Designing a minibinder against a translational machinery protein

The target is a translational machinery protein, possibly a single domain of it.

Target sequence: MSFFHAVLLIDHHTAKILQFDAKQVEIETVFEKTLHTRQHNSEVRTEHEFFTEVCNALDGITEILVVGSHMAQADFRRNIEKHHAAVAKRVVGWETVDHPTDAQLVAFARHYFAEHEREAQSPPAE

Starting binder sequence: PSPESRAFLARYVEVKNDPDKLRDWLDEADAEIADFDEKLMAAEEETDETDAIRRMFRVQFRKYFEARARYRRMMAALAQ

Modelled complex:
Amino acid sequence: MSFFHAVLLIDHHTAKILQFDAKQVEIETVFEKTLHTRQHNSEVRTEHEFFTEVCNALDGITEILVVGSHMAQADFRRNIEKHHAAVAKRVVGWETVDHPTDAQLVAFARHYFAEHEREAQSPPAE
Amino acid sequence: PSPESRAFLARYVEVKNDPDKLRDWLDEADAEIADFDEKLMAAEEETDETDAIRRMFRVQFRKYFEARARYRRMMAALAQ
Repeated sequence: MSFFHAVLLIDHHTAKILQFDAKQVEIETVFEKTLHTRQHNSEVRTEHEFFTEVCNALDGITEILVVGSHMAQADFRRNIEKHHAAVAKRVVGWETVDHPTDAQLVAFARHYFAEHEREAQSPPAE
Repeated sequence: PSPESRAFLARYVEVKNDPDKLRDWLDEADAEIADFDEKLMAAEEETDETDAIRRMFRVQFRKYFEARARYRRMMAALAQ
């Protein structure tokens, strides 16, 4: 199965990746992880390792939509631009969608990619 | 976008400072977002009308999350 599109919901402690087929009909959750630390205090190295794991799960995805809080997206963007350039080049959008339900996430991503695909395949209107 | 959708978005300004009314507005906005999703999934072809609905869906979706963040801040302030 060819995986063209994925949405990444990113926080500093959680990530979820949903993949969509070319027609945005079938959806699969392909990565879901919550970072738990025994000490509860933030560790910069732990966050970097977490973002690396997320990027590994995005391997092979052609187009990526990133959603999440403004702060989490900014930190993730900075990390991938520095350490994961191939992933950064595949991100087609950044949207501030904080704590969506699964239904909201699926609906938003489905219609985002449908609109993006239509624009990419149609001549510019004017 | 439809006049009803524009009027609904404009009503946010009137309700944003009342936590009970804002909560009701949020419930209505979530239902409207679901309705847009259903209309788009039922559409048999891509048209200028479906493009307009997709744009309104994104606007409404973004406003919903802006409004929910405001509601959460209001509820946190009231708990103090």

All structures and outcomes described here are computed predictions, and none has been measured in an experiment.

1. What does F57W, in the binder's third helix, do? Result: The modelled interaction gets weaker, and the starting design stays. F57 rests against the target's A107, F108 and H111, whereas the tryptophan variant cannot be placed with confidence. The double ring may be too bulky for this patch of the target's helix.

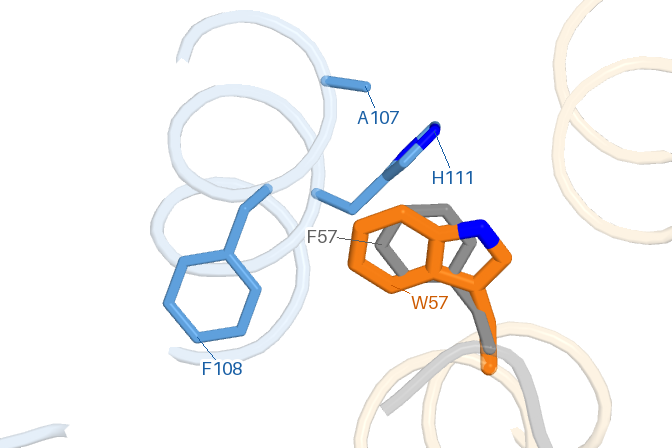
F57W beside target A107, F108 and H111, with the old side chain in gray, the new one in orange and target residues in blue. The close-ups each come from a single predicted structure, whose polar contacts are dashed; the text goes by what most predictions agree on, which may be fewer bonds.

2. How does L40V, in the binder's second helix, fare? Result: The modelled interaction is much weaker, so L40 stays. Leucine lies against the target's H111, and with valine no reliable complex is predicted. Valine is shorter and less suited to helices, so it may lose both reach and local stability.

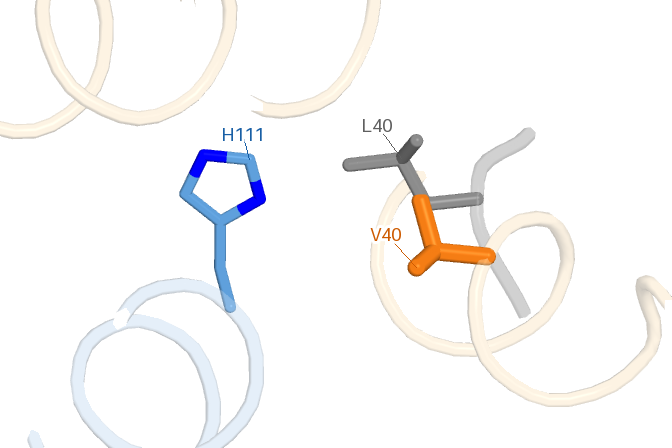
L40V beside target H111.

3. What follows from D30E, also in the second helix? Result: The modelled interaction gets stronger, and E30 is carried forward. D30 forms a hydrogen bond with the target's Q104, which E30 only grazes. Elsewhere, binder R54 settles against target H111, while binder R72 loses a hydrogen bond to target H99. These contacts do not clearly explain the gain, though glutamate's greater preference for helices may contribute.

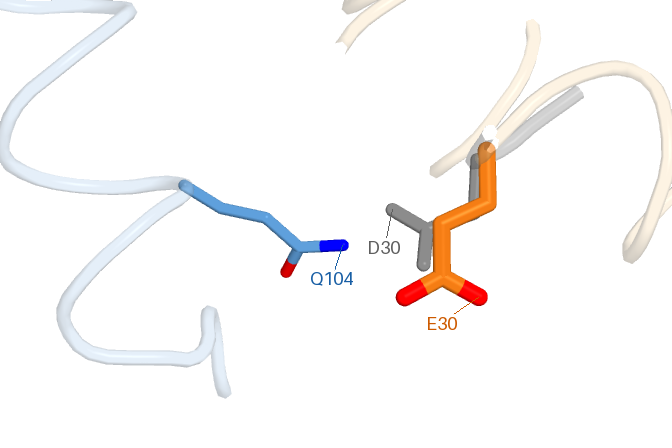
D30E beside target Q104.

4. What happens with F61L, in the binder's third helix? Result: Compared with the best design so far, the modelled interaction is far weaker, and F61 stays. Its ring covers the target's V97, Q104 and F108, while the leucine variant finds no dependable placement. Hydrophobic character alone seems insufficient here without a broad aromatic face.

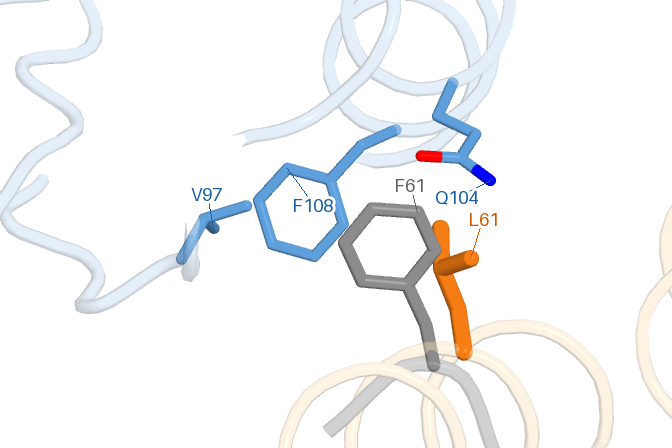
F61L with target V97, Q104 and F108.

5. And F65M, one turn farther along? Result: This change strengthens the modelled interaction and is kept. Methionine retains phenylalanine's contacts with the target's loop residues V97, D98 and P100, but gives up Q104. Binder A69 now meets target D98, and binder F61 leaves target V97. A flexible side chain may follow the loop's shape better than a rigid ring.

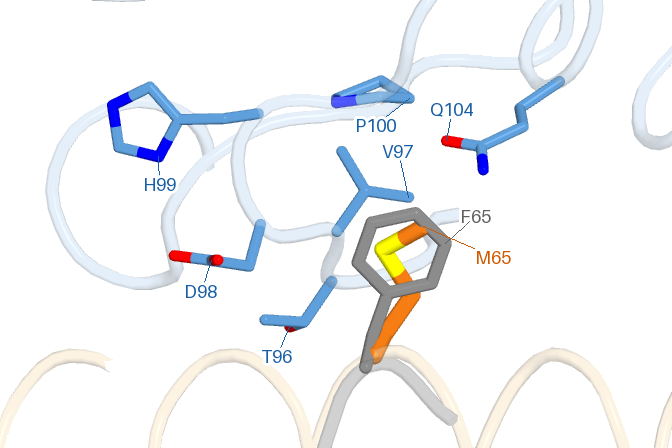
F65M with target residues T96 to P100 and Q104.

6. What does R68K do in the same helix? Result: The modelled interaction grows stronger, and K68 joins the design. Both residues donate hydrogen bonds to the target's backbone at D98 and H99. Lysine also leans on D98, but lacks arginine's salt bridge to it and hydrogen bond to target Q104. Its compact charged tip may fit the loop well enough to outweigh those losses.

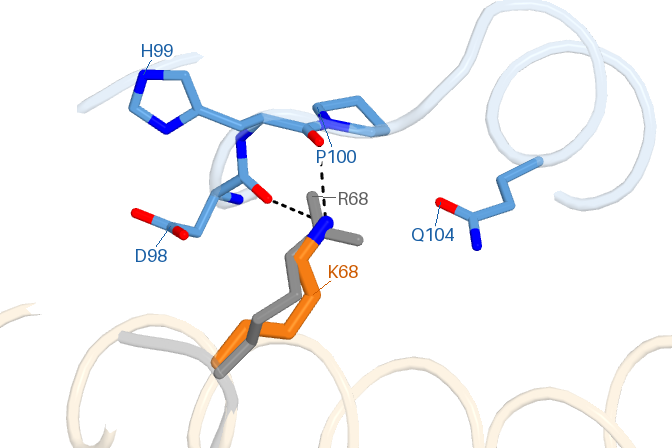
R68K with target D98, H99, P100 and Q104.

7. How does P1M, at the binder's N-terminus, fare? Result: The modelled interaction is about the same, and P1 stays. Neither residue makes lasting contact with the target, which probably explains the indifference. A salt bridge appears between binder D37 and target R110 without evident benefit.

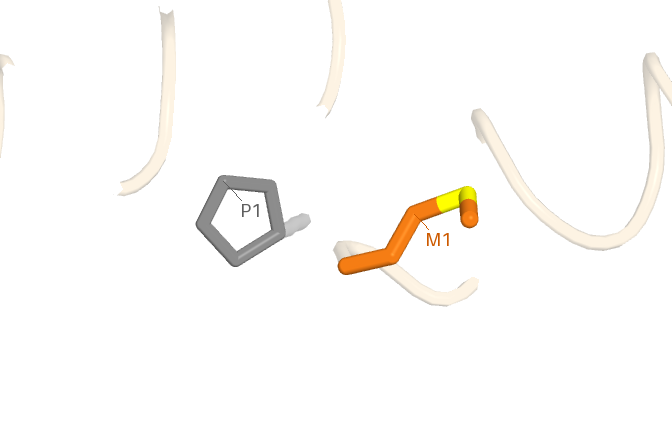
P1M, with no target residue near enough to draw.

8. What about T47I, in the loop between the binder's second and third helices? Result: The modelled interaction weakens sharply, so T47 remains. Threonine only brushes the target's R118, yet the isoleucine variant yields no trustworthy complex. That faint contact does not explain the loss; the loop may need a small polar residue to hold its shape.

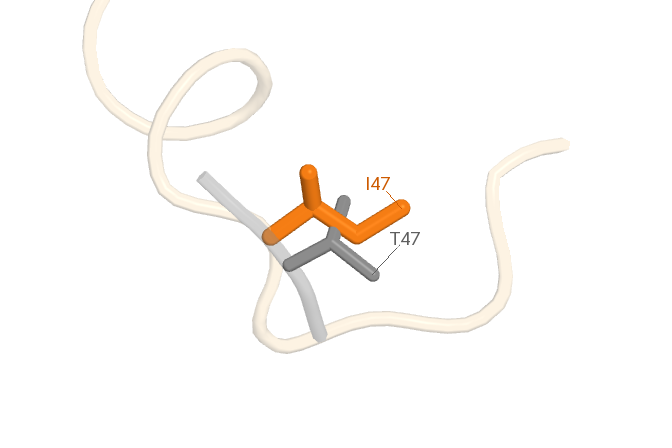
T47I, with no target residue close enough to show.

9. What comes of K68T, in the binder's third helix? Result: A much weaker modelled interaction leaves K68 in place. Threonine scarcely reaches the target's D98 and loses the backbone hydrogen bonds to D98 and H99, probably because it is too short. Binder R72 also loses its bond to H99, which had returned in the best design so far. New contacts from binder D37 and M41 to target R110 and V25, respectively, do not compensate.

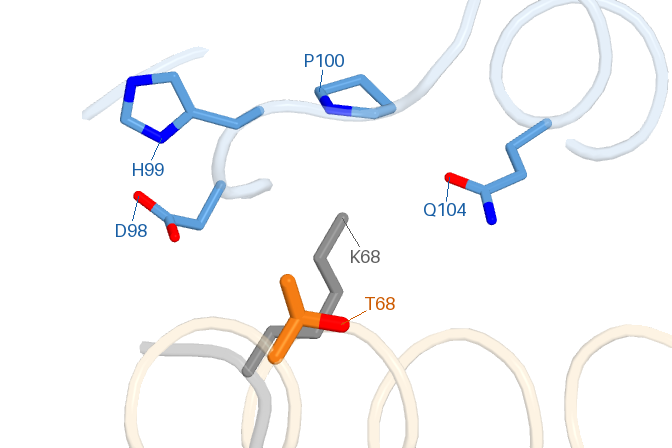
K68T with target D98, H99, P100 and Q104.

10. How does K68Q compare at that position? Result: The modelled interaction is again far weaker than with lysine, which stays. Lysine holds the target's backbone at D98 and H99, but the glutamine variant has no convincing placement. Glutamine can donate hydrogen bonds too, so the site seems to call for the reach and positive charge that lysine and arginine share.

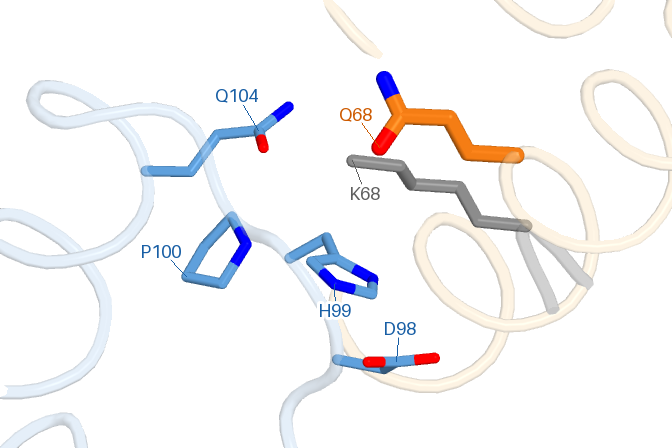
K68Q with target D98, H99, P100 and Q104.

11. What does Y64F do, one turn earlier? Result: The modelled interaction is essentially unchanged, and Y64 is retained. Removing the hydroxyl removes a hydrogen bond to the target's Q104, leaving only a glancing contact. Binder E30 picks up a hydrogen bond to Q104, which may offset the loss.

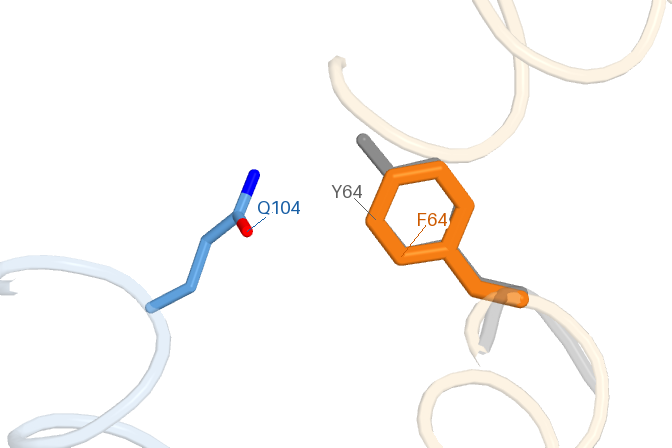
Y64F beside target Q104.

12. What follows from E46D, in the loop before the binder's third helix? Result: This step leaves the modelled interaction about level, so E46 stays. Both acidic residues lie against the target's R118, and aspartate adds a salt bridge. Such a pair may be worth little where water competes for the charges.

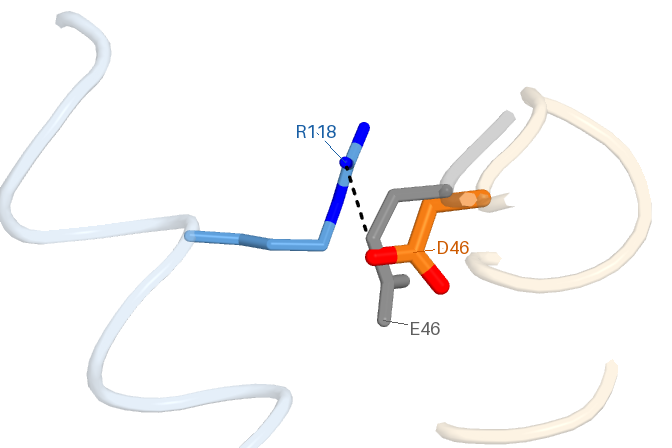
E46D beside target R118.

13. How does R54Y, early in the binder's third helix, fare? Result: The modelled interaction becomes much weaker, and R54 is kept. Arginine forms a hydrogen bond with the target's H111 and stretches along A114 and E115. With tyrosine the arrangement of the complex is uncertain, perhaps because a stiff, neutral ring cannot follow the same path.

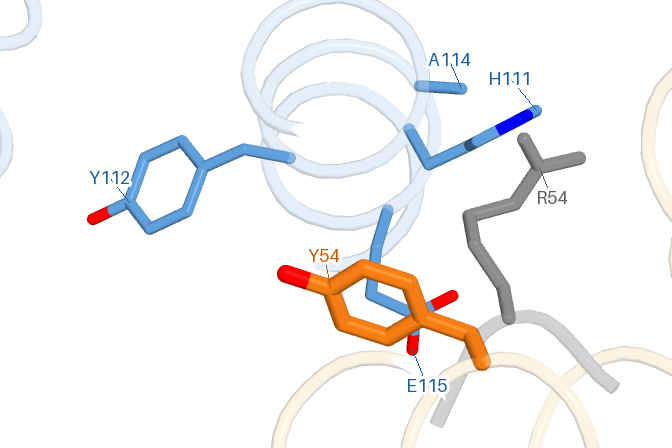
R54Y with target H111, Y112, A114 and E115.

14. And R58L, on the next turn? Result: The modelled interaction gets stronger, and L58 is carried forward. Arginine touches the target's E115 and forms a salt bridge with it, while leucine nestles among F108, H111, Y112 and E115. Covering this largely aromatic patch probably outweighs the lost charge pair. Elsewhere, binder E46 loses its contact and D51 its salt bridge with target R118, binder R55 approaches target E115 and R118, and binder E30 replaces Y64 in bonding to target Q104.

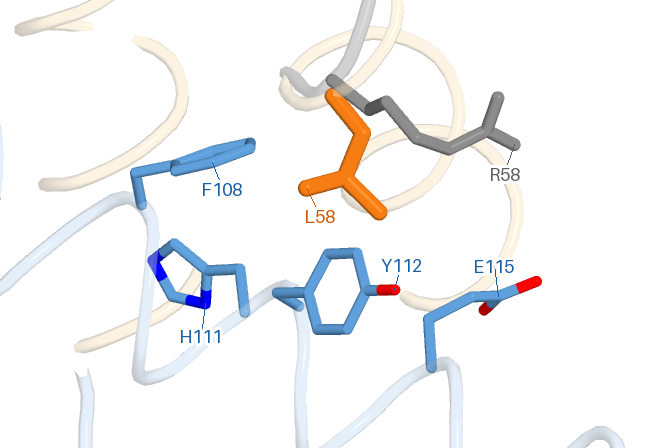
R58L with target F108, H111, Y112 and E115.

15. What happens with D37E, in the binder's second helix? Result: The change weakens the modelled interaction, so D37 remains. Both residues touch the target's A107, but the longer glutamate trades a hydrogen bond to H111 for a salt bridge with R110. The bond to H111 may be the more useful one, although other contacts shift too, including binder K68 easing away from target D98.

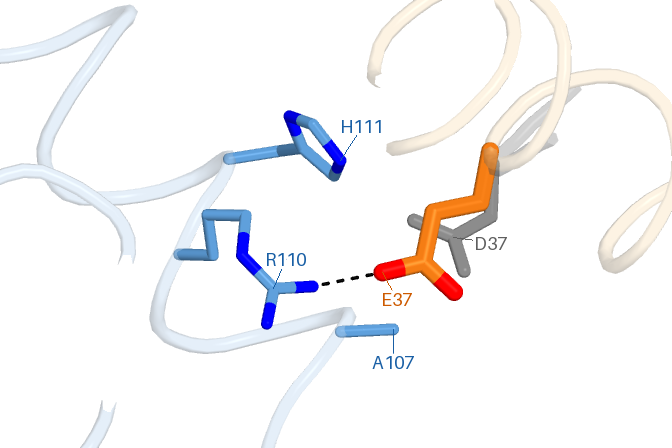
D37E with target A107, R110 and H111.

16. What does R55E do in the binder's third helix? Result: The modelled interaction holds about steady, and R55 stays. Arginine rests on the target's E115, close to the like charge of R118, whereas glutamate makes no persistent contact. Binder D51 regains its salt bridge to R118, but binder E30 loses its bond to target Q104. The gains and losses may cancel.

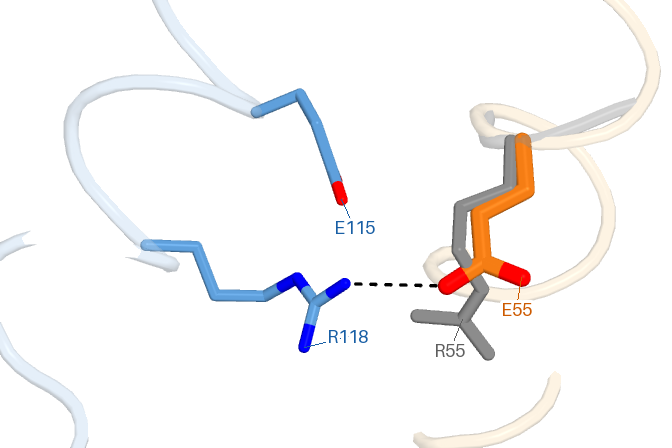
R55E with target E115 and R118.

17. What about F57N, in the same helix? Result: The modelled interaction is far weaker, and F57 remains. Phenylalanine covers the target's A107, F108 and H111, while the variant with small, polar asparagine cannot be positioned reliably. Together with step 1, this suggests a need for a nonpolar side chain of about phenylalanine's size.

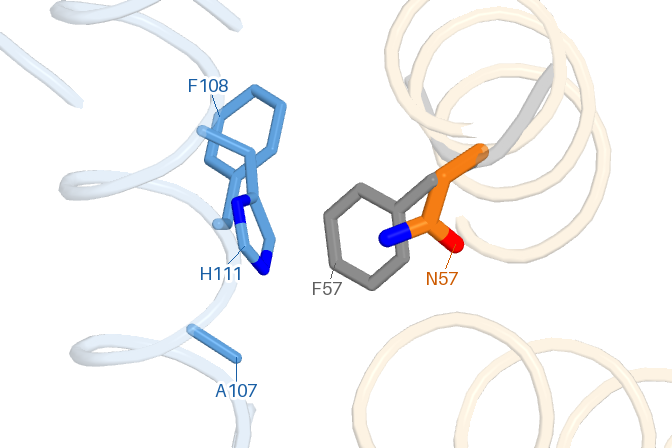
F57N, laid onto the earlier design's pose, with target A107, F108 and H111.

18. How does M65W fare, two turns farther along? Result: The modelled interaction gets weaker, so M65 stays. Tryptophan keeps the contacts with the target's V97, D98 and P100 and adds Q104, but binder K68 loses its hold on D98 and H99, including the backbone hydrogen bonds. The large ring may crowd its neighbor, and methionine's advantage over phenylalanine also points to limited room.

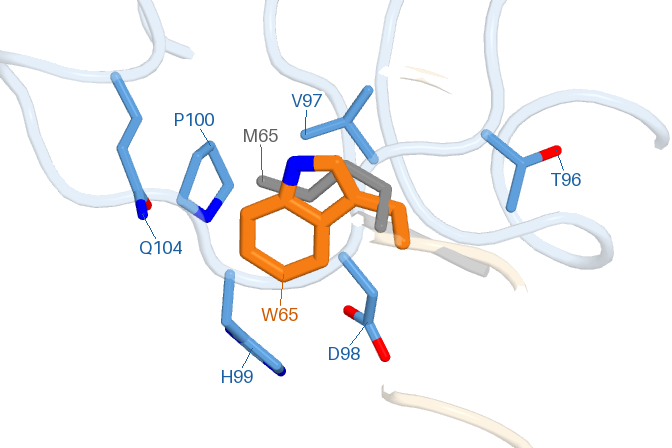
M65W with target residues T96 to P100 and Q104.

19. What comes of R62K, in the middle of that helix? Result: There is little difference in the modelled interaction, and R62 is retained. Both residues lie against the target's E95 and form a salt bridge with it, and lysine also touches F108. Either positive side chain appears to serve.

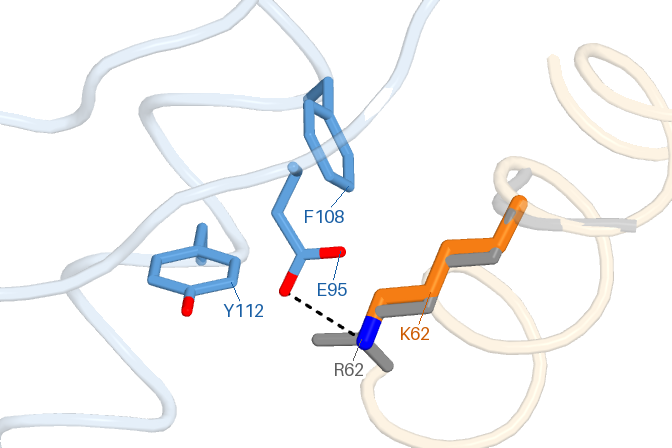
R62K with target E95, F108 and Y112.

The best design overall is the one from step 14, carrying D30E, R58L, F65M and R68K. Its modelled interaction is far stronger than that of the starting design, and its interface is predicted with confidence.

Final binder sequence: PSPESRAFLARYVEVKNDPDKLRDWLDEAEAEIADFDEKLMAAEEETDETDAIRRMFLVQFRKYMEAKARYRRMMAALAQ

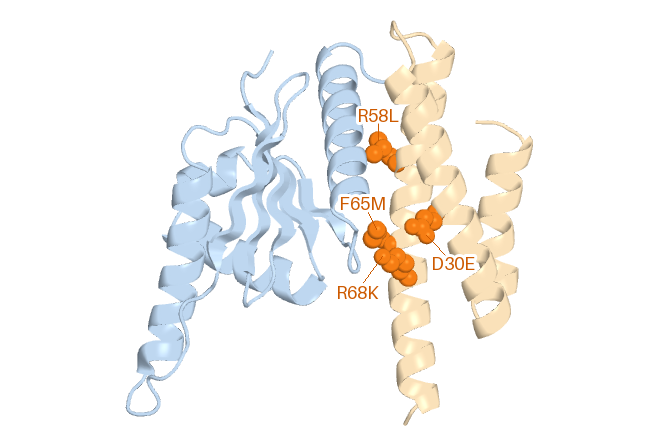
The whole final complex, with the target in pale blue, the binder in pale orange and side chains that differ from the start as orange spheres.

For this target, the predictions favor a binder that covers the helical face around A107, F108, H111 and Y112 with well-sized nonpolar side chains: leucine at binder positions 40 and 58, and phenylalanine at 57 and 61. At the target's loop from V97 to P100, they favor a flexible methionine at binder position 65 and a lysine at 68 that reaches the backbone. Around these, the binder does well with glutamate at 30, aspartate at 37, threonine at 47, arginine at 54 and either arginine or lysine at 62.

The predictions argue against tryptophan at binder position 57 or 65, smaller residues at 40, 57 or 61, and shorter neutral ones at 68, as well as glutamate at 37, isoleucine at 47 and tyrosine at 54. Extra salt bridges to the target's R110 or R118 bring no evident predicted gain, so close packing and the hydrogen bonds to the target's loop deserve priority.